Editing a nanobody against a helix-turn-helix domain-containing protein

The target was a helix-turn-helix domain-containing protein: MTKVLQLENTNALEFKTEILEGIKVYLNDFVATLQPETDQLLTREQTAKMLSVSLVTLWDWTRKDIIPAYRIGNKIRYKKSEVLKSLNQKNRFD

The starting nanobody, numbered sequentially along its chain: QVQLVESGGGLVQAGDSLTLSCAASGRTDSDYEMGWFRQHPGKEREFVASIYLGGGYPYYADSVKGRFTISRDDVKNMVYLQMNSLKPEDTAVYYCAAAEGWAPVNRPSWWDYWGQGTQVTVSS

Folding the sequences together gives this model.
Amino acid sequence: MTKVLQLENTNALEFKTEILEGIKVYLNDFVATLQPETDQLLTREQTAKMLSVSLVTLWDWTRKDIIPAYRIGNKIRYKKSEVLKSLNQKNRFD
Amino acid sequence: QVQLVESGGGLVQAGDSLTLSCAASGRTDSDYEMGWFRQHPGKEREFVASIYLGGGYPYYADSVKGRFTISRDDVKNMVYLQMNSLKPEDTAVYYCAAAEGWAPVNRPSWWDYWGQGTQVTVSS
């Protein structure tokens, strides 16, 4: 055990939690500021490929609002950043 | 561009069946979601049923599931809504609708093409 950890376990846990929460906020902001890719609009085909699902599956997810979709004119598009979030939600408890 | 014309509405008794038809023209391919919405008096349009013409399966609102069937005839460019076991609560103006590609079913504003509507009245 290091001297840092000899702080009360409650204080160390609170400090760790606060740091992790701050890192999450910073990473989300940092990713948003980097992103030509997160600003990209994907077609249905590109989105299905990125998610490794069939077009029928993506259609089903779209009609059910499981994955957010947008319109540009009459064309459906998906934001790459939101598609990537959908991949990562498998690794999150919800 | 895409034009939709509904037919088959009318006055029926509770428990009866009715088939609505939607003639579609102006499509250049099969990449359309087509479906039916309805509008009860004094209410907003609500989703009833849809089918993706490019190869999807039908989707239904819970209130009509098991009673209504959407189908299509690609040769005639028709979409049908078979309505069985009709209830007074099914009384509404029924609209055929279409969107290029796919559309969320709970967002009528997403659908670009609408027919004029056909009245279905179910008396008790």

All structures here were modeled, so every effect on binding is a prediction rather than a measurement.

The first candidate combined S50E in CDR2 with A103D in CDR3. The starting design, which served as the baseline, had no reliable pose, so neither old residue had known contacts. Predicted binding was reduced. The candidate could not be placed reliably either, leaving the loss unexplained.

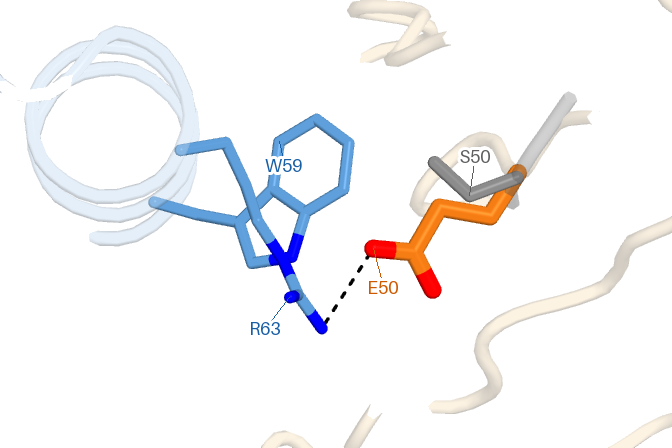
S50E near the target's Trp59 and Arg63, with the old side chain gray, the new one orange and target residues blue. Only one of the repeated predictions is pictured each time, with dashes for its possible hydrogen bonds; some don't hold up in repeat predictions, and the text doesn't count them.

A103E/V105L changed two CDR3 residues, again without known partners. This candidate was predicted to bind more weakly, and its placement remained too uncertain to suggest why.

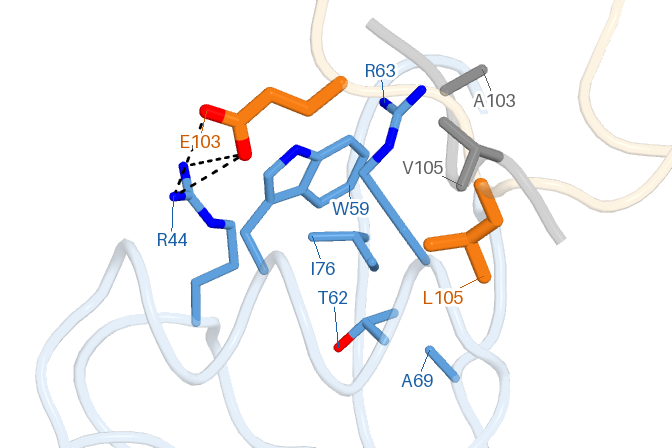
A103E/V105L, with the old binder laid onto the new pose, near target residues including Trp59, Thr62 and Arg63.

E100R reversed a charge in CDR3, where Glu100 had no assignable contacts. Predicted binding improved, and this became the baseline. A credible pose emerged, with Arg100 lying against the target's Asn74. Simple charge attraction seems an unlikely explanation, since this face of the target is rich in positive residues.

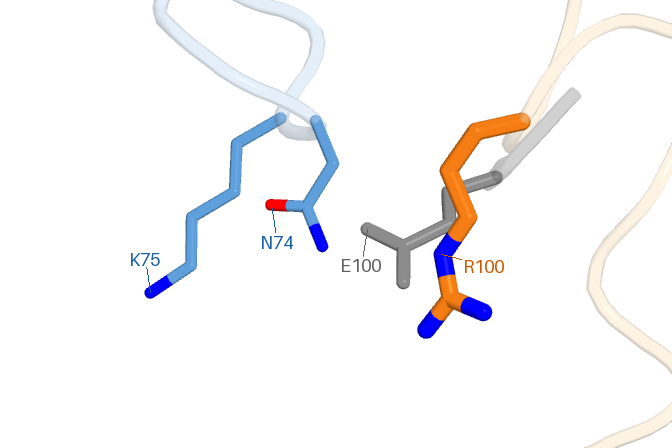
E100R beside the target's Asn74 and Lys75.

W102F/W110Q replaced two CDR3 tryptophans. Trp102 had nestled among the target's Arg44, Leu55, Leu58, Trp59 and Thr62. Trp110 had covered the target's Ala69, Tyr70, Arg71 and Ile76, with a backbone hydrogen bond to Arg71. Predicted binding fell sharply, and no dependable pose remained. The broad rings probably served as anchors, though their contributions could not be separated.

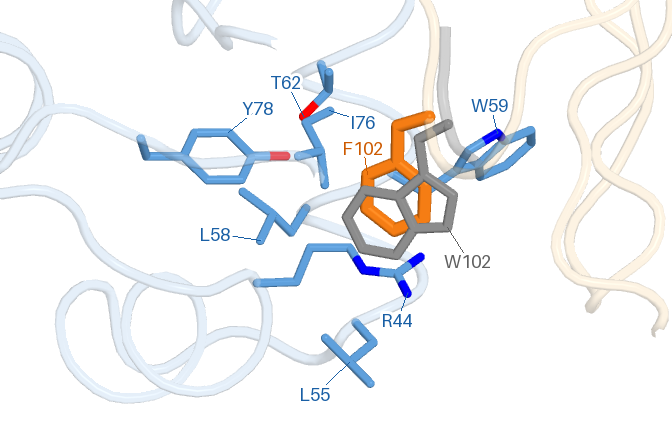
W102F among target residues including Arg44, Leu55, Leu58 and Trp59.

In P104V/R107Y, the original Pro104 had only grazed the target's Thr62 and Arg63, while Arg107 had formed a salt bridge with its Asp65 and a hydrogen bond to its Ala69 backbone. The candidate was predicted to bind more weakly. Val104 brushed Thr62, and Tyr107 found no lasting partner. Losing the charge pair was a plausible cause, as was losing proline's rigidity.

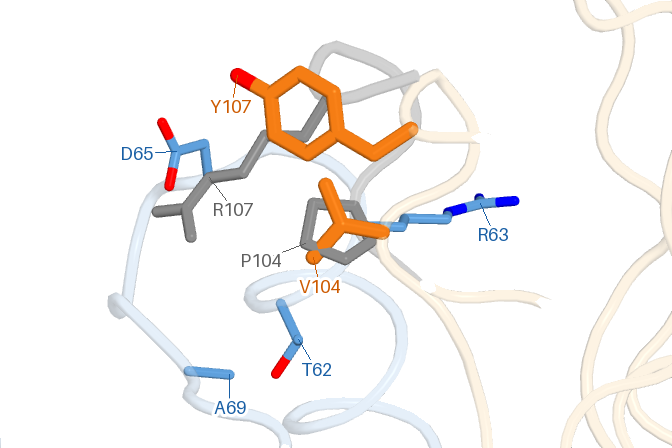
P104V/R107Y near the target's Thr62, Arg63, Asp65 and Ala69.

R100L/D112W exchanged Arg100, which had rested on the target's Asn74, and Asp112, which had made a salt bridge with its Arg71. Predicted binding was reduced, and the pose became uncertain. Hydrophobic side chains may have suited this polar edge poorly.

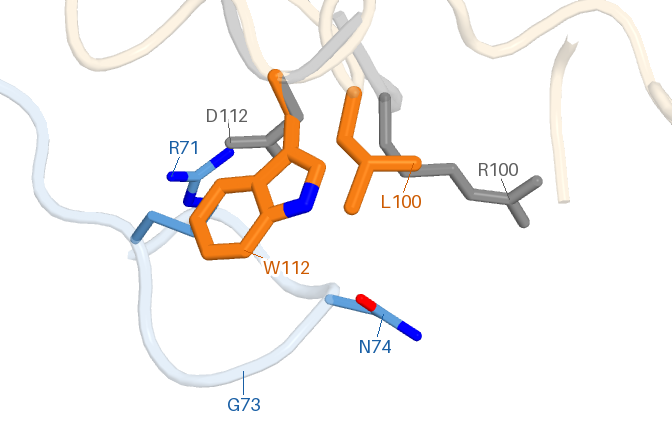
R100L/D112W near the target's Arg71, Gly73 and Asn74.

Y57D/P58N altered CDR2. Tyr57 had leaned on the target's Trp59 and Arg63, with a backbone hydrogen bond to the latter, and Pro58 had skimmed Arg63. Weaker binding was predicted. Asp57 kept the bond and Asn58 the light touch, but the packing disappeared, suggesting that the aromatic ring had been useful.

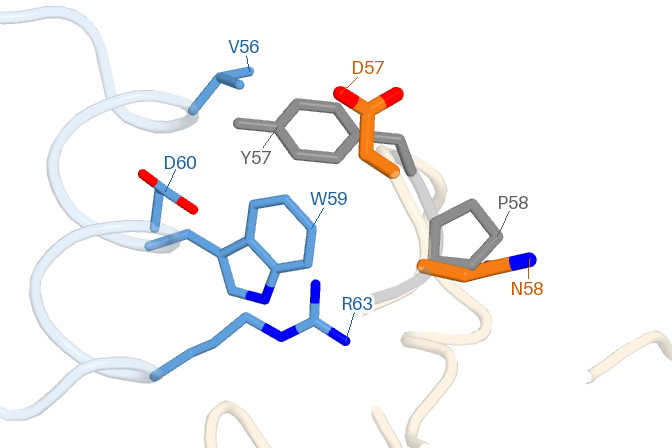
Y57D/P58N near the target's Val56, Trp59, Asp60 and Arg63.

Y59S/D112G shrank Tyr59, which had lain against the target's Arg63 and Lys64, and removed Asp112, the partner of its Arg71. Predicted binding was essentially unchanged, and the baseline stood. Ser59 both touched and hydrogen-bonded to Arg63, while Gly112 made no steady contact. The binder's Arg100 gained a backbone hydrogen bond to Arg71, and its Tyr57 lost the one to Arg63. Gains may have offset losses.

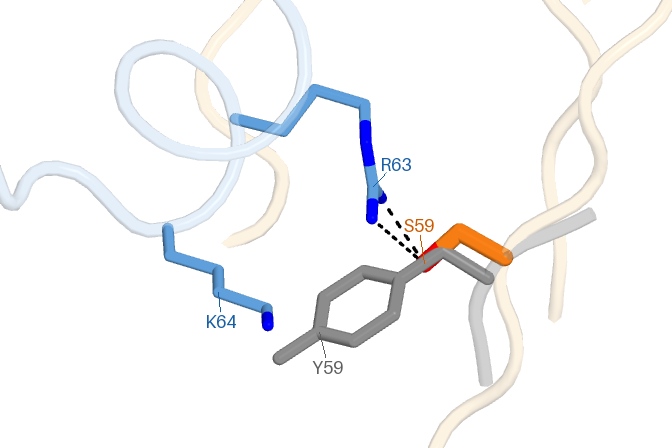
Y59S beside the target's Arg63 and Lys64.

Y57L, on its own, replaced the tyrosine ring that had met the target's Trp59 and Arg63. This candidate was predicted to bind more weakly. Leu57 preserved the backbone bond to Arg63 but none of the packing, so hydrophobicity alone apparently could not substitute for a broad ring.

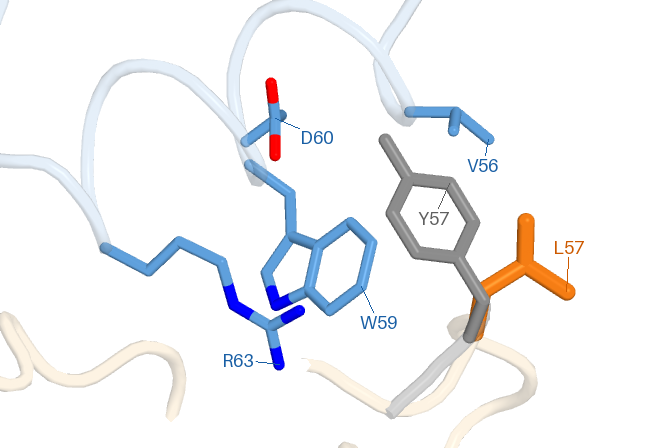
Y57L near the target's Val56, Trp59, Asp60 and Arg63.

V105P changed a valine that had packed against the target's Arg63 and shared a backbone-to-backbone hydrogen bond with it. Predicted binding declined. Pro105 still touched Arg63, but the bond was gone. Proline has no backbone NH to donate, which likely explained the loss.

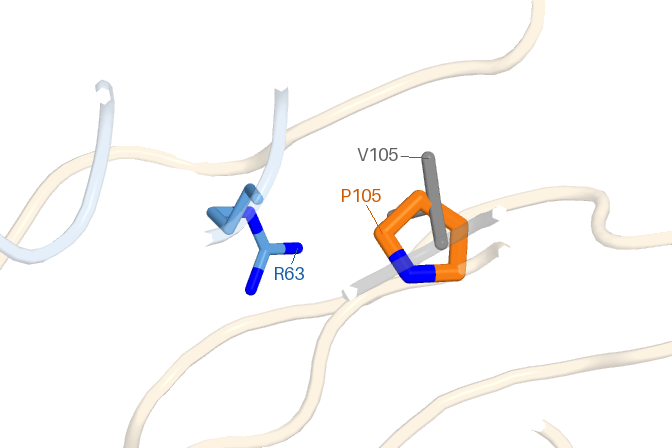
V105P beside the target's Arg63.

W102R put arginine in place of the tryptophan seated among the target's Arg44, Leu55, Leu58, Trp59 and Thr62. Predicted binding was greatly reduced, and the binder lost its defined placement. This single edit showed that position 102 mattered, presumably because a flexible, positive side chain fitted badly in a largely hydrophobic site bordered by Arg44.

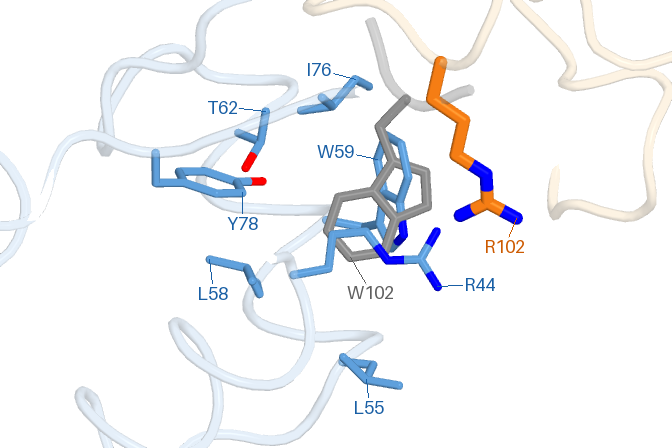
W102R among target residues including Arg44, Leu55, Leu58 and Trp59.

P104L/D112Y replaced Pro104, in light contact with the target's Thr62 and Arg63, and Asp112, paired with its Arg71. The candidate was predicted to bind far more weakly and had no reliable pose. Since glycine had been tolerated at 112, added bulk or an altered loop shape seemed likelier causes than the missing salt bridge alone.

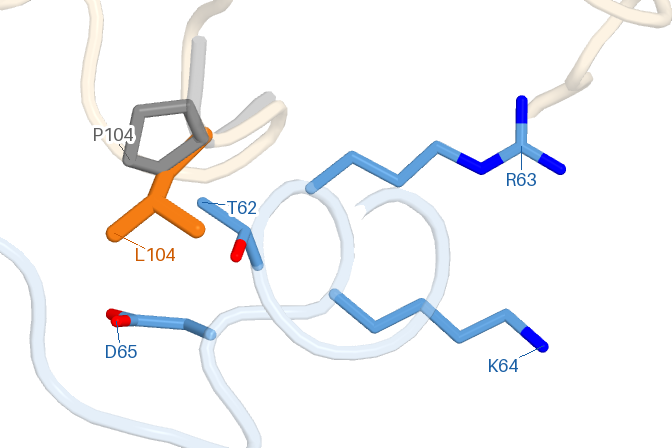
P104L, laid onto the baseline's pose, near the target's Thr62, Arg63, Lys64 and Asp65.

In Y59D/S109P, Tyr59 had covered the target's Arg63 and Lys64, and Ser109 had just reached its Arg71. Predicted binding dropped steeply, leaving no trustworthy pose. Proline may have distorted CDR3, or aspartate may have been unsuitable despite the positive charges nearby.

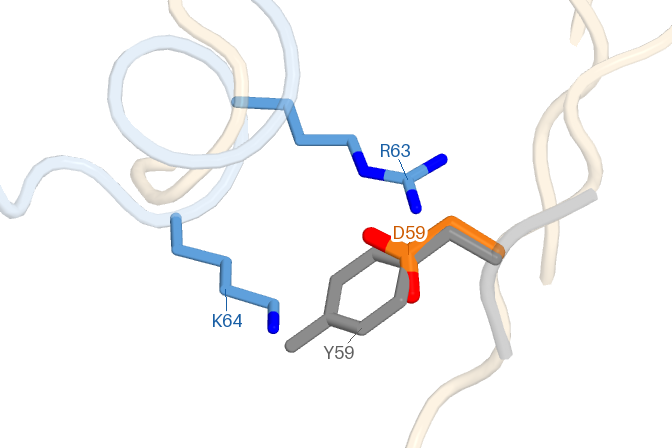
Y59D, laid onto the baseline's pose, beside the target's Arg63 and Lys64.

T28I/Y57W paired a CDR1 edit at Thr28, which had no steady contact, with another replacement of the tyrosine on the target's Trp59 and Arg63. Predicted binding was greatly improved, and both edits entered the baseline. Ile28 stayed out of contact, while Trp57 spread across the target's Leu55, Val56 and Trp59. The binder also gained packing of Glu33 on Arg63, packing of Tyr59 on the target's Trp59, and a backbone hydrogen bond from Gly101 to Arg44. The larger ring plausibly covered this hydrophobic helix surface better, although Y57W was not tested alone.

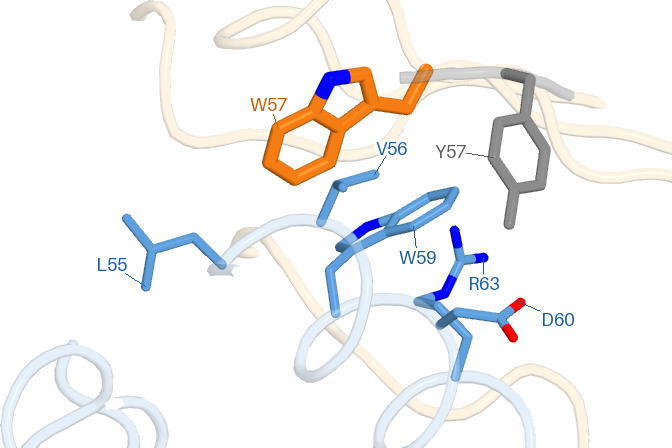
Y57W near target residues including Leu55, Val56 and Trp59.

A103T/P108L changed Ala103, whose backbone had hydrogen-bonded to the target's Arg63, and Pro108, which had no regular partner. This candidate was predicted to bind more tightly and became the baseline. Thr103 kept the bond, Leu108 remained out of contact, and the binder's Trp110 lost its packing on Ala69. The contacts did not explain the gain.

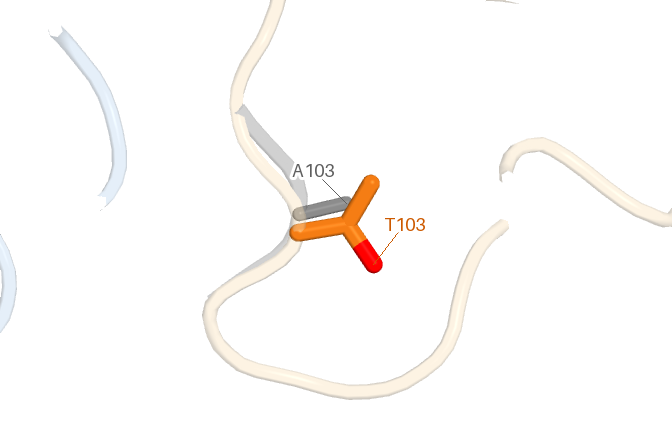
A103T, with no target residue close enough to be drawn.

W57N/W102Y replaced Trp57, on the target's Leu55, Val56 and Trp59, and Trp102, in the site between its Arg44 and Thr62. Predicted binding was reduced. Asn57 made only a backbone hydrogen bond to Arg63. Tyr102 occupied much the same site, reached the target's Ile76 and hydrogen-bonded to its Leu55 backbone. The binder's Glu33 and Ser50 lost their hold on Arg63. Lost packing at 57 would fit the earlier candidates, but either edit could have contributed.

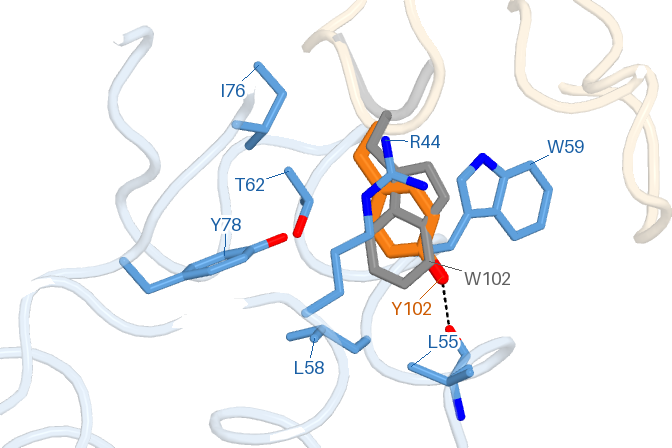
W102Y among target residues including Leu55, Trp59 and Ile76.

P104A/V105L edited Pro104, by then resting on the target's Asp65, and Val105, which packed and backbone-bonded against its Arg63. Much weaker binding was predicted. Ala104 only brushed Thr62 and Arg63, and Leu105 kept the bond without the packing. The binder's Trp102 gained contacts with Ile76 and Tyr78, and Trp110 with Ala69, but Gly101 and Thr103 lost their backbone bonds and Glu33 its packing. CDR3 seemed to have shifted into a poorer fit.

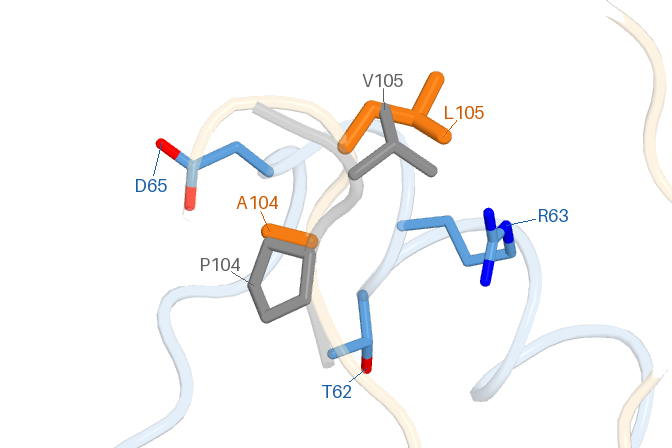
P104A/V105L near the target's Thr62, Arg63 and Asp65.

Y59W/V105W enlarged Tyr59, which had touched the target's Trp59, Arg63 and Lys64, and Val105, which had sat against its Arg63. Predicted binding was sharply reduced. The new ring at 59 no longer met the target's Trp59, Trp105 retained only the backbone bond, and the binder's Pro104 moved from Asp65 to Arg63. There may have been too little room around Arg63 for the extra bulk.

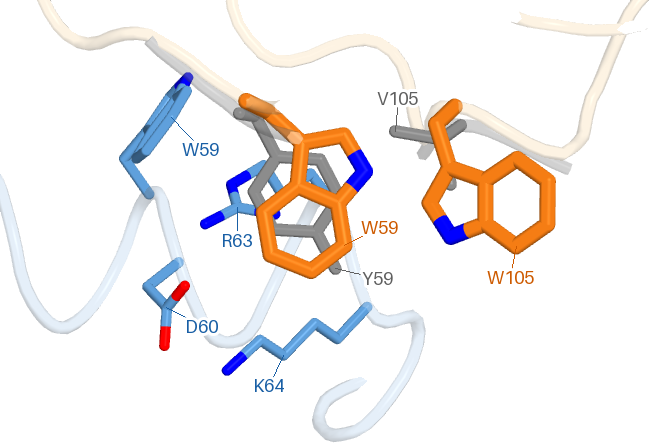
Y59W/V105W near the target's Trp59, Asp60, Arg63 and Lys64.

G101R/S109D changed Gly101, backbone-bonded to the target's Arg44, and Ser109, at the fringe of its Arg71. The candidate was predicted to bind far more weakly. Asp109 remained peripheral, while Arg101 made backbone hydrogen bonds with the target's Trp59 and Arg63 but brought positive charge close to Arg44. The binder's Tyr59 gained a hydrogen bond to Asp60, yet Asp31 lost its salt bridge to Arg44, and Glu33 lost its bond to Trp59 and packing on Arg63. Repulsion and crowding at 101 were likely contributors.

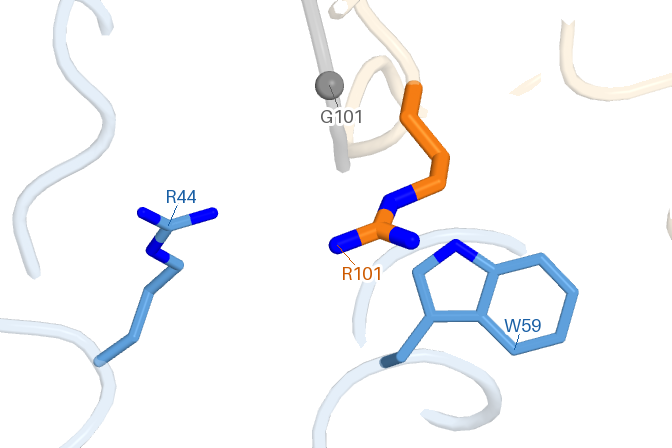
G101R near the target's Arg44 and Trp59.

The best design carried T28I/Y57W/E100R/A103T/P108L and was predicted to bind far more tightly than the start, with a confidently modeled interface: QVQLVESGGGLVQAGDSLTLSCAASGRIDSDYEMGWFRQHPGKEREFVASIYLGGGWPYYADSVKGRFTISRDDVKNMVYLQMNSLKPEDTAVYYCAAARGWTPVNRLSWWDYWGQGTQVTVSS

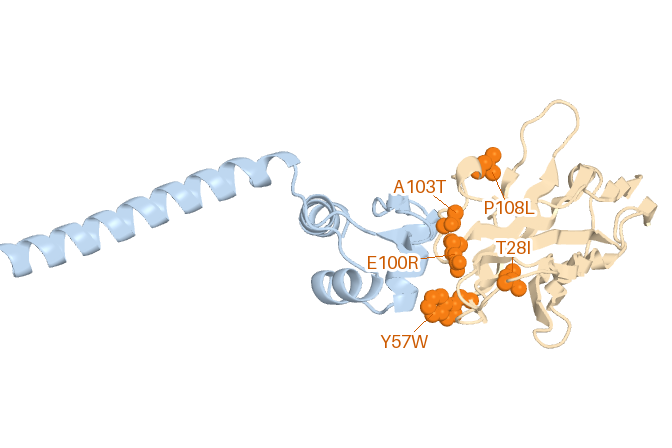
The final complex, with the target pale blue, the binder pale orange and side chains that differ from the start as orange spheres.

The predictions favored large aromatic side chains on the target's hydrophobic helix surface: the binder's Trp102 between Arg44, Leu58 and Thr62, its Trp57 over Leu55 and Val56, and its Tyr52 and Tyr59 joining both against the target's Trp59. The binder's Trp110 covered a second patch at Tyr70, Arg71 and Ile76.

Around the target's Arg63, the favored arrangement used the binder's Glu33 and Ser50 as polar partners, backbone bonds from Thr103 and Val105, and a compact Pro104–Val105 segment. At the edges, the binder's Asp31 paired with Arg44, Arg107 with Asp65 and, less critically, Asp112 with Arg71. Its Arg100, which first brought a credible pose, rested on Asn74.

The predictions argued against non-aromatic residues at binder position 57, arginine at 102 and proline at 105. With less certainty, because the edits came in pairs, they also disfavored replacing Pro104, Arg107 or Trp110, adding bulk at 105 or 112, and putting positive charge at 101 beside the target's Arg44.